Designing an antibody against a ribosomal subunit interface protein

How can an antibody hold a surface where greasy side chains lie among acids, glutamines and exposed backbone? It has to cover the nonpolar groups without stranding polar ones away from water. That is the problem at this site on a ribosomal subunit interface protein from the Parcubacteria group, whose sequence here may represent a single domain. All structures, and all verdicts on whether binding goes up, goes down or holds steady, come from computation rather than measurement.

Target: MRINIKATNFELTAAIKSHVEEKFGALDKYFDNIQGVDVELGLITKGQQKGEIYFCEANVSVPKKLIRFRKEYEDMMKAINDVKKGIQNEIQKYKEMLRS

Starting antibody Fv: VH: QVQLVQSGGEVKKPGASVKVSCKASGYTKTYRFRSWVRQAPGQGLEWMGWIEHELEIVNYEQKFQGRVTMTTDTSTGTAYMELRSLTSDDTAVYYCARGGGPKEKLGPLAVLSVWGQGTTVTVSS VL: DIQLTQSPDSLAVSLGERATINCKSSQSLLDSDSNENYLAWYQQKPGQPPKLLIYWASKRASGVPDRFSGSGSGTDFTLTISSLQAEDVAVYYCQQLDIIKPTFGGGTKVDIK

Predicted complex (target, then binder):
């Protein structure tokens, strides 16, 4: 499974890269026909008052659909974790749609 | 009563490097950011960059890209700024500063509510 | 890049009189979602580090006297000292609060006339 990572307005560290690969690499357990995963991480100004200066956005390609999930958090690792969980839930909804 | 305590002043020759430390008294993970700002004699304030303490996410001003390295010691909450290939133009007082934590109304890291005492770096031949 | 231009470069004000310092930004600092202006003011006395006075353009930091006030929106901002005291002799800096590249104005020196 291909995982592409883009970092916007900061340098991608090895620790963050490894964390993204570990979390999104596990998506194969939930659906065996994932065509690609594109993850964007970045800094934002709008979240500054709440301390939510990081975003994570994932776009997961499956047959005939692009599943997208985005979150803004004060902690980059928590942003990655929650987006993976959100994508996991959206994959489950997609799989249920296929059975109906 | 949080204070940022910086390492002492230094005299350097052109081409050398300097590493300035910045330790928070009473450090907690809530205050995870350190910004670095310098001031040449008689000049204004110049932002150099910031570091996020736990993950070592850095953001450097383009002027310093390639010459500066910001790091942390997560066990002590101490931030470091190393500036390499010094010239006389790098003679300045170097400040560390921090912004508010996640729950503070001052915002995260750009509003600099706490400043260190400054570290004078003199570059002379 | 966002440029901040402060004016005047220096001013002299009699004790008890009003001092007015301007900061102009090359881009709007108003965040439409929060409706806050991303601008701060700092005071720096000789031989001391800067001290935060005003954040979000108009909000006083803890312990800052009421004589200091910030106003303005968008691109034009003002720091006002309503009744200058001797301890207010300092250089004042504005700062725009873009965390990607926060920058400072050139400073305004305030002296007693």
């Amino acid at each position: 499974m291909r995982i592409n990572i883009k970092a916007t307005n900061f340098e991608l560290t090895a620790a963050i890269k490894s964390h993204v690969e570990e979390k999104f690499g596990a998506l194969d357990k939930y659906f065996d026909n994932i065509q690609g995963v594109d993850v964007e991480l970045g800094l934002i100004t709008k979240g500054q008052q709440k301390g939510e200066i990081y975003f994570c956005e994932a776009n997961v390609s499956v047959p005939k659909k692009l599943i997208r999930f985005r979150k803004e958090y004060e902690d980059m690792m928590k942003a990655i974790n929650d987006v993976k969980k959100g994508i996991q839930n959206e994959i489950q909804k997609y799989k249920e749609m296929l059975r109906s | 009563q949080v204070q940022l305590v910086q390492s002492g002043g230094e005299v350097k020759k052109p081409g050398a490097s300097v590493k300035v430390s910045c330790k928070a008294s009473g450090y907690t993970k809530t205050y995870r950011f350190r910004s670095w700002v310098r001031q040449a004699p008689g000049q204004g304030l110049e932002w150099m960059g910031w570091i996020e303490h736990e993950l070592e996410i850095v953001n450097y001003e383009q002027k310093f890209q390639g010459r500066v390295t910001m790091t942390t010691d997560t066990s002590t909450g101490t931030a470091y700024m190393e500036l390499r290939s010094l010239t006389s133009d790098d003679t300045a007082v170097y400040y560390c500063a921090r912004g508010g934590g996640p729950k503070e109304k001052l915002g995260p890291l750009a509003v600099l509510s706490v400043w260190g005492q400054g570290t004078t770096v003199t570059v002379s031949s | 890049d966002i440029q901040l231009t402060q004016s005047p470069d220096s001013l002299a004000v009699s004790l008890g009189e009003r001092a007015t310092i301007n900061c102009k930004s090359s881009q709007s600092l108003l965040d439409s979602d929060s409706n806050e202006n991303y601008l701060a003011w700092y005071q720096q006395k000789p031989g001391q580090p800067p001290k935060l006075l005003i954040y979000w353009a108009s909000k006083r930091a803890s312990g800052v006297p009421d004589r200091f006030s910030g106003s303005g929106s968008g691109t034009d901002f003002t720091l006002t000292i309503s009744s200058l005291q001797a301890e207010d002799v300092a250089v004042y800096y504005c700062q725009q609060l873009d965390i990607i590249k926060p920058t400072f104005g050139g400073g305004t020196k305030v002296d007693i006339k």

Numbering runs sequentially along each chain, not by an antibody scheme. In the starting model, heavy-chain R32 forms a salt bridge with target D75, while heavy-chain F33, W50, L55, I57 and P108 meet target F10, I16, L43, I53, Y54 and M77. The light-chain loops gather mainly around target K46, Q48 and Q49. Each design is built on the template, meaning the best sequence so far, and compared with it.

What does heavy-chain E104G do in CDR-H3? It is predicted to leave binding about the same. The glutamate only grazes target Q49, and the glycine has no lasting contact, so the acid seems to contribute little. The starting sequence remains the template.

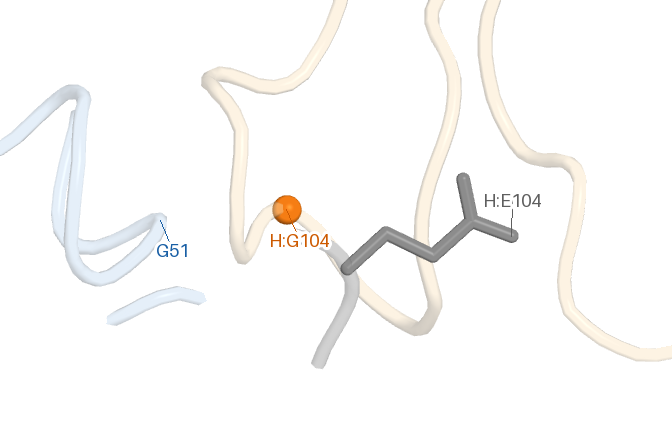
Heavy-chain E104G near target G51, with the old binder superposed on the new model, the old side chain in gray, the new residue in orange and target residues in blue. In every panel, a dashed line is a polar contact in that particular model; some don't hold up in repeat predictions, and the text doesn't count them.

What about heavy-chain R32S + light-chain Y38W, in CDR-H1 and CDR-L1? This design is predicted to impair binding severely. In the template, the arginine pairs with target D75 and hydrogen-bonds to the backbone of E74, while the tyrosine brushes target T45 and Q48. Serine lacks arginine's reach and charge, and tryptophan needs more room than tyrosine. Either could matter, but the variant cannot be placed reliably on the target. Neither substitution is kept.

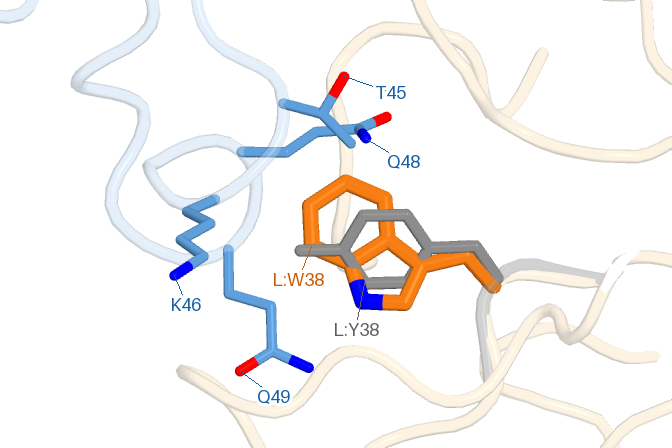
Light-chain Y38W, overlaid on the template's model, with target T45, K46, Q48 and Q49.

How does heavy-chain L55Y + P108L fare, in CDR-H2 and CDR-H3? The pair is predicted to improve binding and becomes the template. Leucine at 55 rests against target M77. Tyrosine keeps that contact, extends it to D75 and hydrogen-bonds to the aspartate, plausibly suiting a spot where nonpolar and acidic surfaces meet. At 108, the proline's contact with target I53 disappears, and the leucine finds no steady partner. Elsewhere, light-chain I99 gains a backbone hydrogen bond to target Q48, while heavy-chain E54 comes close to the like charge of target D75. This design alone cannot divide the credit.

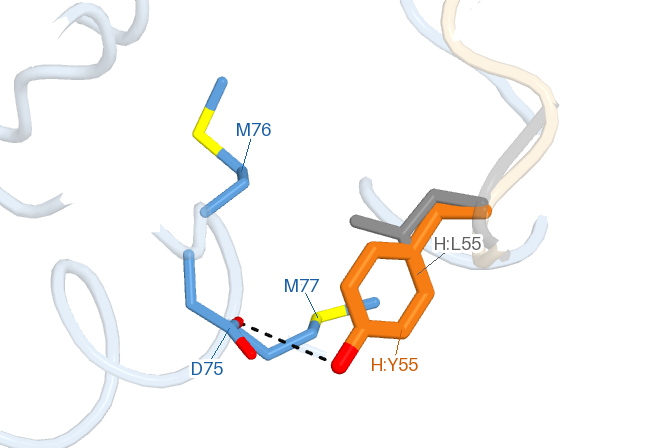
Heavy-chain L55Y with target D75, M76 and M77.

What follows from heavy-chain F33V + V58T, in CDR-H1 and CDR-H2? Predicted binding is greatly impaired, and the template stands. F33 lies against target I53, and V58 against target E11. Valine removes the aromatic ring at 33, and threonine swaps a methyl for a hydroxyl at 58. Lost nonpolar contact is a possible cause, but no trustworthy model of the complex emerges, and the two effects cannot be separated.

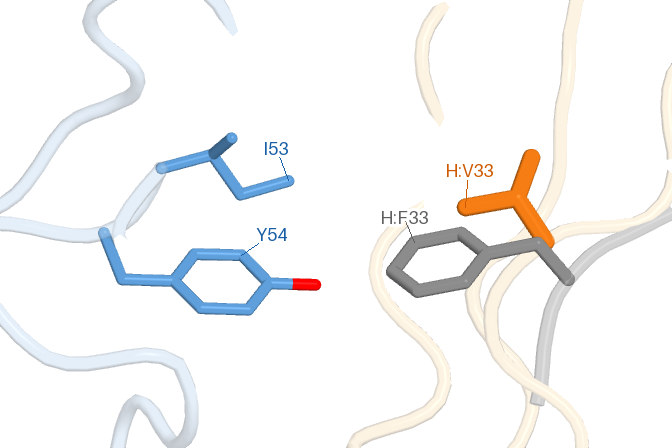
Heavy-chain F33V, overlaid on the template's model, with target I53 and Y54.

How does light-chain D98Y behave in CDR-L3? It is predicted to impair binding heavily and is dropped. The aspartate sits against target T45, whereas the tyrosine leans on K46 and makes a backbone-to-backbone hydrogen bond with G47. Heavy-chain R32 regains its salt bridge to target D75, but heavy-chain Y55 loses its packing there. Light-chain S34 also leaves target Q49, and light-chain I99 loses its backbone bond to Q48. The large ring seems to win local contacts by disturbing the wider fit.

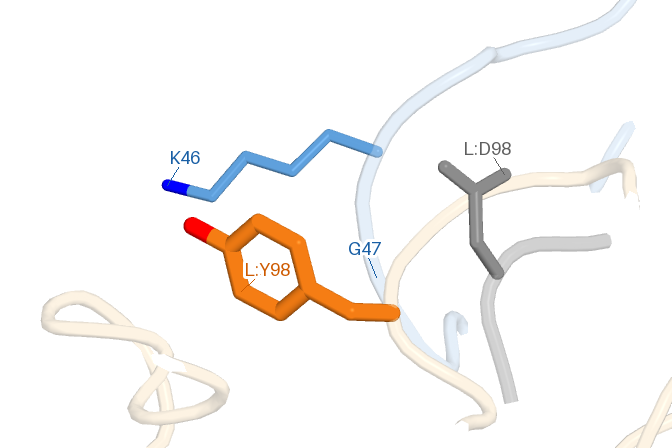
Light-chain D98Y with target K46 and G47, the old binder superposed on the new model.

What happens with heavy-chain L106R in CDR-H3? Predicted binding is essentially unchanged, so the template stays. The leucine skims target Q48 through G51, and the arginine merely skims Q49 and K50. Light-chain S34 picks up a hydrogen bond to target Q49 without evident benefit. Such loose contact may explain why a charge is tolerated here.

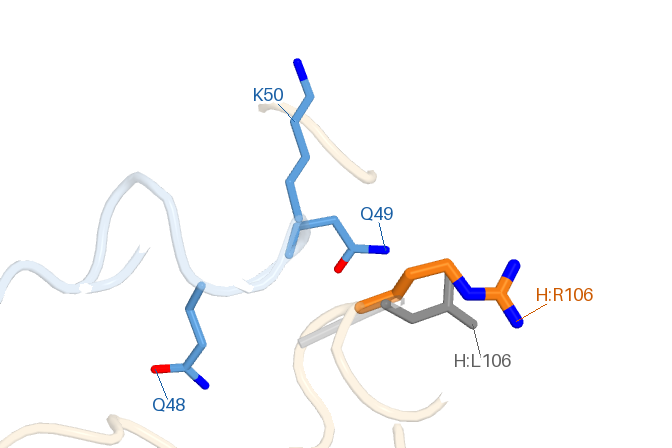
Heavy-chain L106R with target Q48, Q49 and K50.

What is the effect of light-chain I99Q in CDR-L3? The substitution is predicted to impair binding and is not retained. Isoleucine packs against target Q48 and I53, and its backbone hydrogen-bonds to Q48. Glutamine bonds to the target backbone at I44, T45 and E52 and packs against T45 and Q48, but gives up I53 and the backbone bond to Q48. Polar groups already have partners in water, so the new bonds may not repay the lost nonpolar contact.

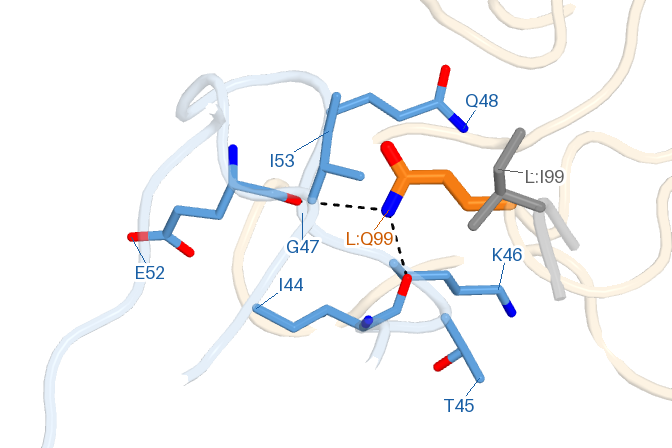
Light-chain I99Q with target I44 through Q48, E52 and I53.

Where does heavy-chain I57Y + L109V lead, in CDR-H2 and CDR-H3? It leads to a large predicted impairment of binding, and both substitutions are discarded. I57 nestles among target F10, I16, Y54 and M76, while L109 hardly reaches target I53. Tyrosine may be too bulky or polar for that hydrophobic cluster. This is only a suspicion, since the variant's placement is uncertain and the valine could also reshape CDR-H3.

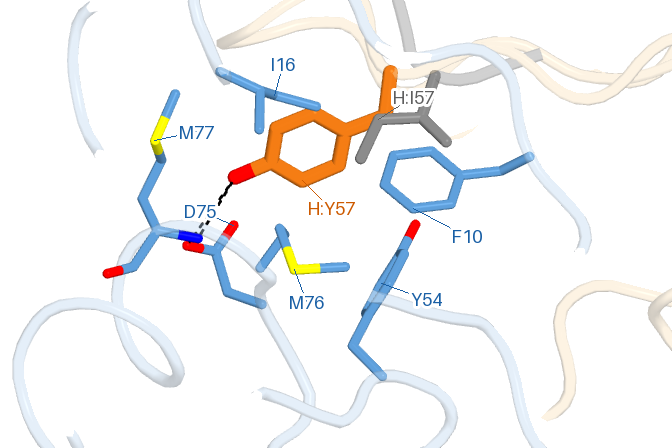
Heavy-chain I57Y with target F10, I16, Y54, D75, M76 and M77.

And heavy-chain L106R + light-chain D98E? Together they are predicted to impair binding sharply, leaving the template in place. The arginine now packs against target Q48 and Q49, where leucine only skimmed. The glutamate loosens the aspartate's contact with target T45, and light-chain L97 and I99 lose their backbone bonds to Q48. Since L106R alone is about neutral, D98E is the likelier cause, by itself or in combination. Considered alongside D98Y, this suggests that position 98 needs a short side chain, and that keeping the charge is not enough.

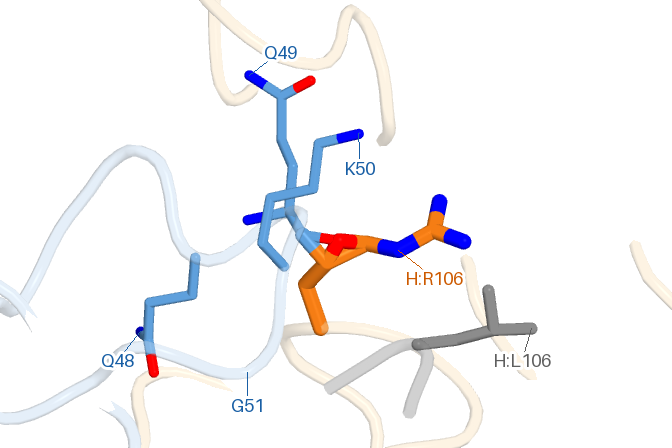
Heavy-chain L106R with target Q48, Q49, K50 and G51.

What comes of heavy-chain R32Y + light-chain I99D? Binding is predicted to be much impaired, and neither is carried forward. Tyrosine loses the arginine's hydrogen bond to the backbone of target E74 and finds no stable replacement. Aspartate abandons the isoleucine's contacts with target Q48 and I53 and only brushes T45. The heavy-chain contacts shift too: N59 gains a bond to the backbone of target N9, and L108 meets target G51 and I53, but packing on target E11, L43 and Y54 is lost. The result fits a nonpolar preference at 99, though R32Y may share the blame.

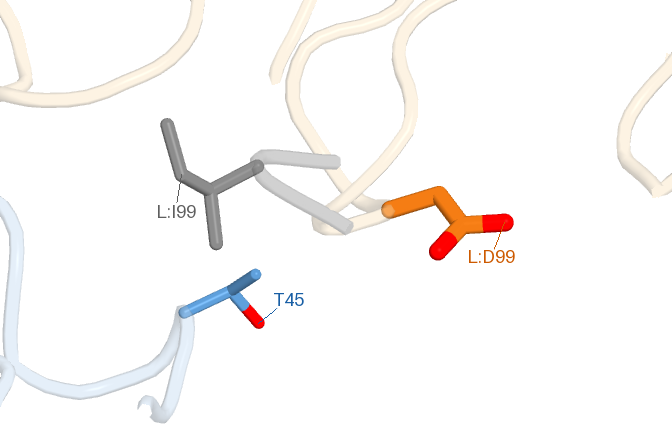
Light-chain I99D with target T45, the old binder superposed on the new model.

What does heavy-chain E52R bring to CDR-H2? It brings a steep predicted impairment of binding and is set aside. The glutamate scarcely meets target Y54. The arginine forms a salt bridge with target D75 and bonds to the backbone of E74, and heavy-chain Y60 gains contact with target E11. However, heavy-chain R32 loses its own bond to E74. The new arginine may simply compete with R32, crowding positive charge into a place already served.

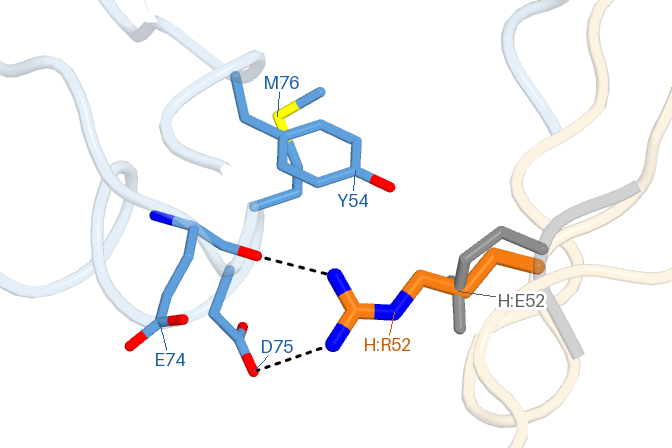
Heavy-chain E52R with target Y54, E74, D75 and M76.

How does heavy-chain V58I + L106P compare? This design is predicted to improve binding and takes over as the template. Isoleucine keeps the valine's packing on target E11 and adds a backbone-to-backbone hydrogen bond with it. Proline settles against target K50 and G51, which leucine only grazed. Heavy-chain Y60 also reaches target E11, although heavy-chain I57 loses I16. A snugger fit at E11 and a stiffer CDR-H3 are both plausible explanations, as neither substitution is tested alone.

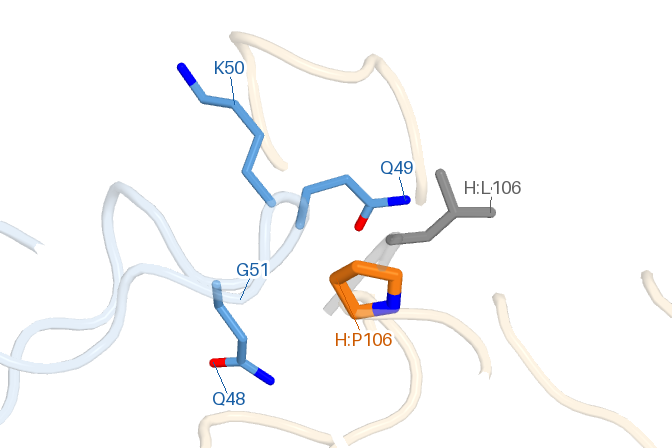
Heavy-chain L106P with target Q48, Q49, K50 and G51.

What if heavy-chain Y55L restores the original residue? The reversal is predicted to impair binding strongly, so the tyrosine stays. Tyrosine covers target D75 and M77, while leucine reaches only M77. Heavy-chain I57 recovers target I16, but light-chain Y38 loses a hydrogen bond to the backbone of target Q49. This isolates the value of Y55 in the current template. Its hydrogen bond to D75 is absent here, so the ring's broader coverage may matter more than its hydroxyl.

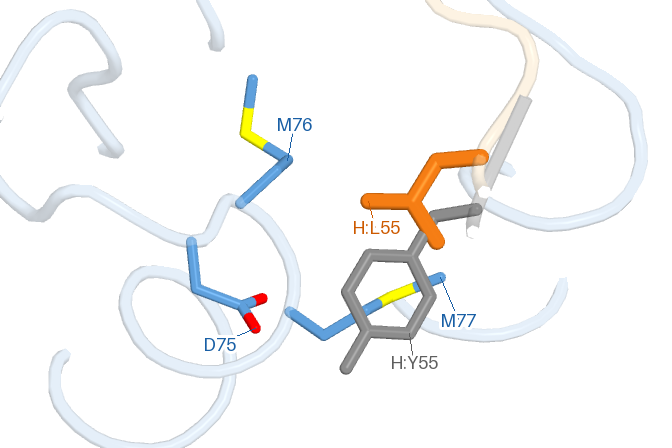
Heavy-chain Y55L with target D75, M76 and M77.

What difference does heavy-chain F33Y make in CDR-H1? It is predicted to improve binding and joins the template. The phenylalanine by now makes only glancing contact with target Y54, whereas tyrosine hydrogen-bonds to it. Light-chain I99 also gains packing on target L43. The added hydroxyl appears to supply a polar link while preserving the ring.

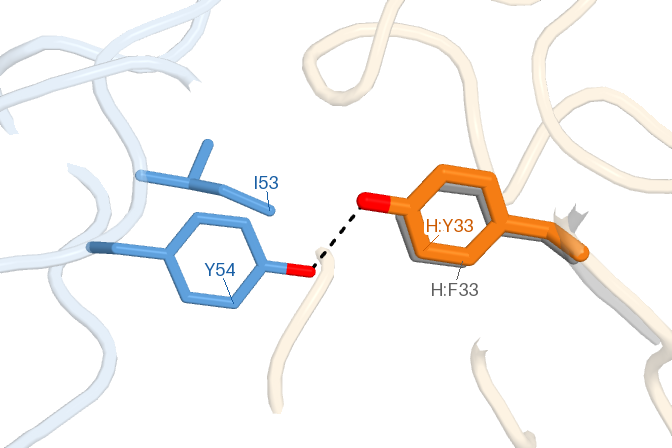
Heavy-chain F33Y with target I53 and Y54.

What is the result of heavy-chain E104G + K105N in CDR-H3? Binding is predicted to hold roughly steady, and the template is retained. Position 104 has no persistent contact as either residue. The lysine has none either, while the asparagine hydrogen-bonds to the backbone of target Q49. That bond brings no clear gain, perhaps because it only replaces one with water.

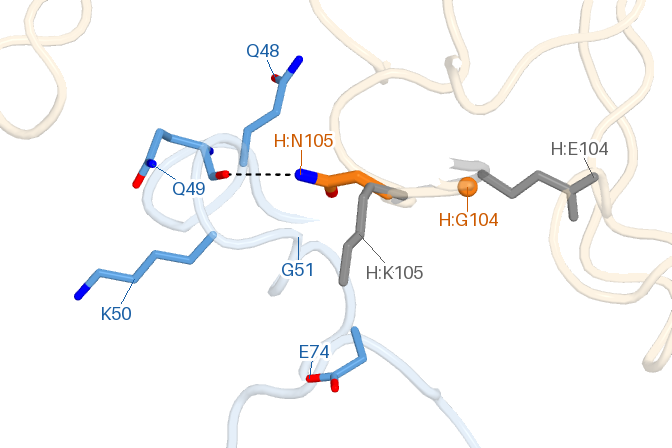
Heavy-chain E104G + K105N with target Q48, Q49, K50, G51 and E74.

The best design overall carries heavy-chain F33Y + L55Y + V58I + L106P + P108L, with the light-chain sequence unchanged. It is predicted to bind far better than the start, and its interface is modelled with confidence.

Final antibody Fv: VH: QVQLVQSGGEVKKPGASVKVSCKASGYTKTYRYRSWVRQAPGQGLEWMGWIEHEYEIINYEQKFQGRVTMTTDTSTGTAYMELRSLTSDDTAVYYCARGGGPKEKPGLLAVLSVWGQGTTVTVSS VL: DIQLTQSPDSLAVSLGERATINCKSSQSLLDSDSNENYLAWYQQKPGQPPKLLIYWASKRASGVPDRFSGSGSGTDFTLTISSLQAEDVAVYYCQQLDIIKPTFGGGTKVDIK

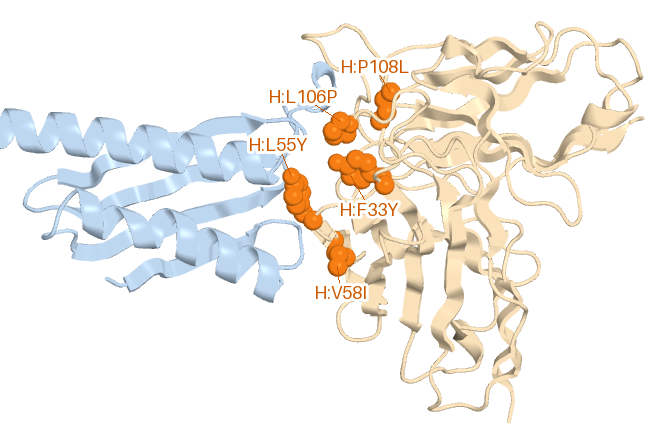
The whole final complex, with the target in pale blue, the binder in pale orange and side chains that differ from the start as orange spheres.

So what does this target want from a binder? The predictions favor nonpolar contact edged with well-placed polar groups. Heavy-chain I57 meets target F10, Y54 and M76, while heavy-chain W50 and light-chain I99 and I100 cover target L43. The clearest preferences are tyrosine at heavy-chain 55 beside target M77, tyrosine at heavy-chain 33 bonding to target Y54, isoleucine at light-chain 99 and the short aspartate at light-chain 98. Heavy-chain I58 on target E11 and P106 on target I53 are supported as a pair. Heavy-chain R32 supplies the charge opposite target D75, though it is never replaced on its own. Target Q48 takes backbone hydrogen bonds from light-chain L97 and heavy-chain G107, with light-chain Y38 and W56 against target Q49.

The predictions disfavor a competing arginine at heavy-chain 52, larger residues at light-chain 98 and polar ones at light-chain 99. Less certainly, they warn against enlarging heavy-chain 57 or removing the ring at heavy-chain 33. Heavy-chain 104 and 105 appear tolerant. New hydrogen bonds and salt bridges tend to be favored only when the surrounding fit survives.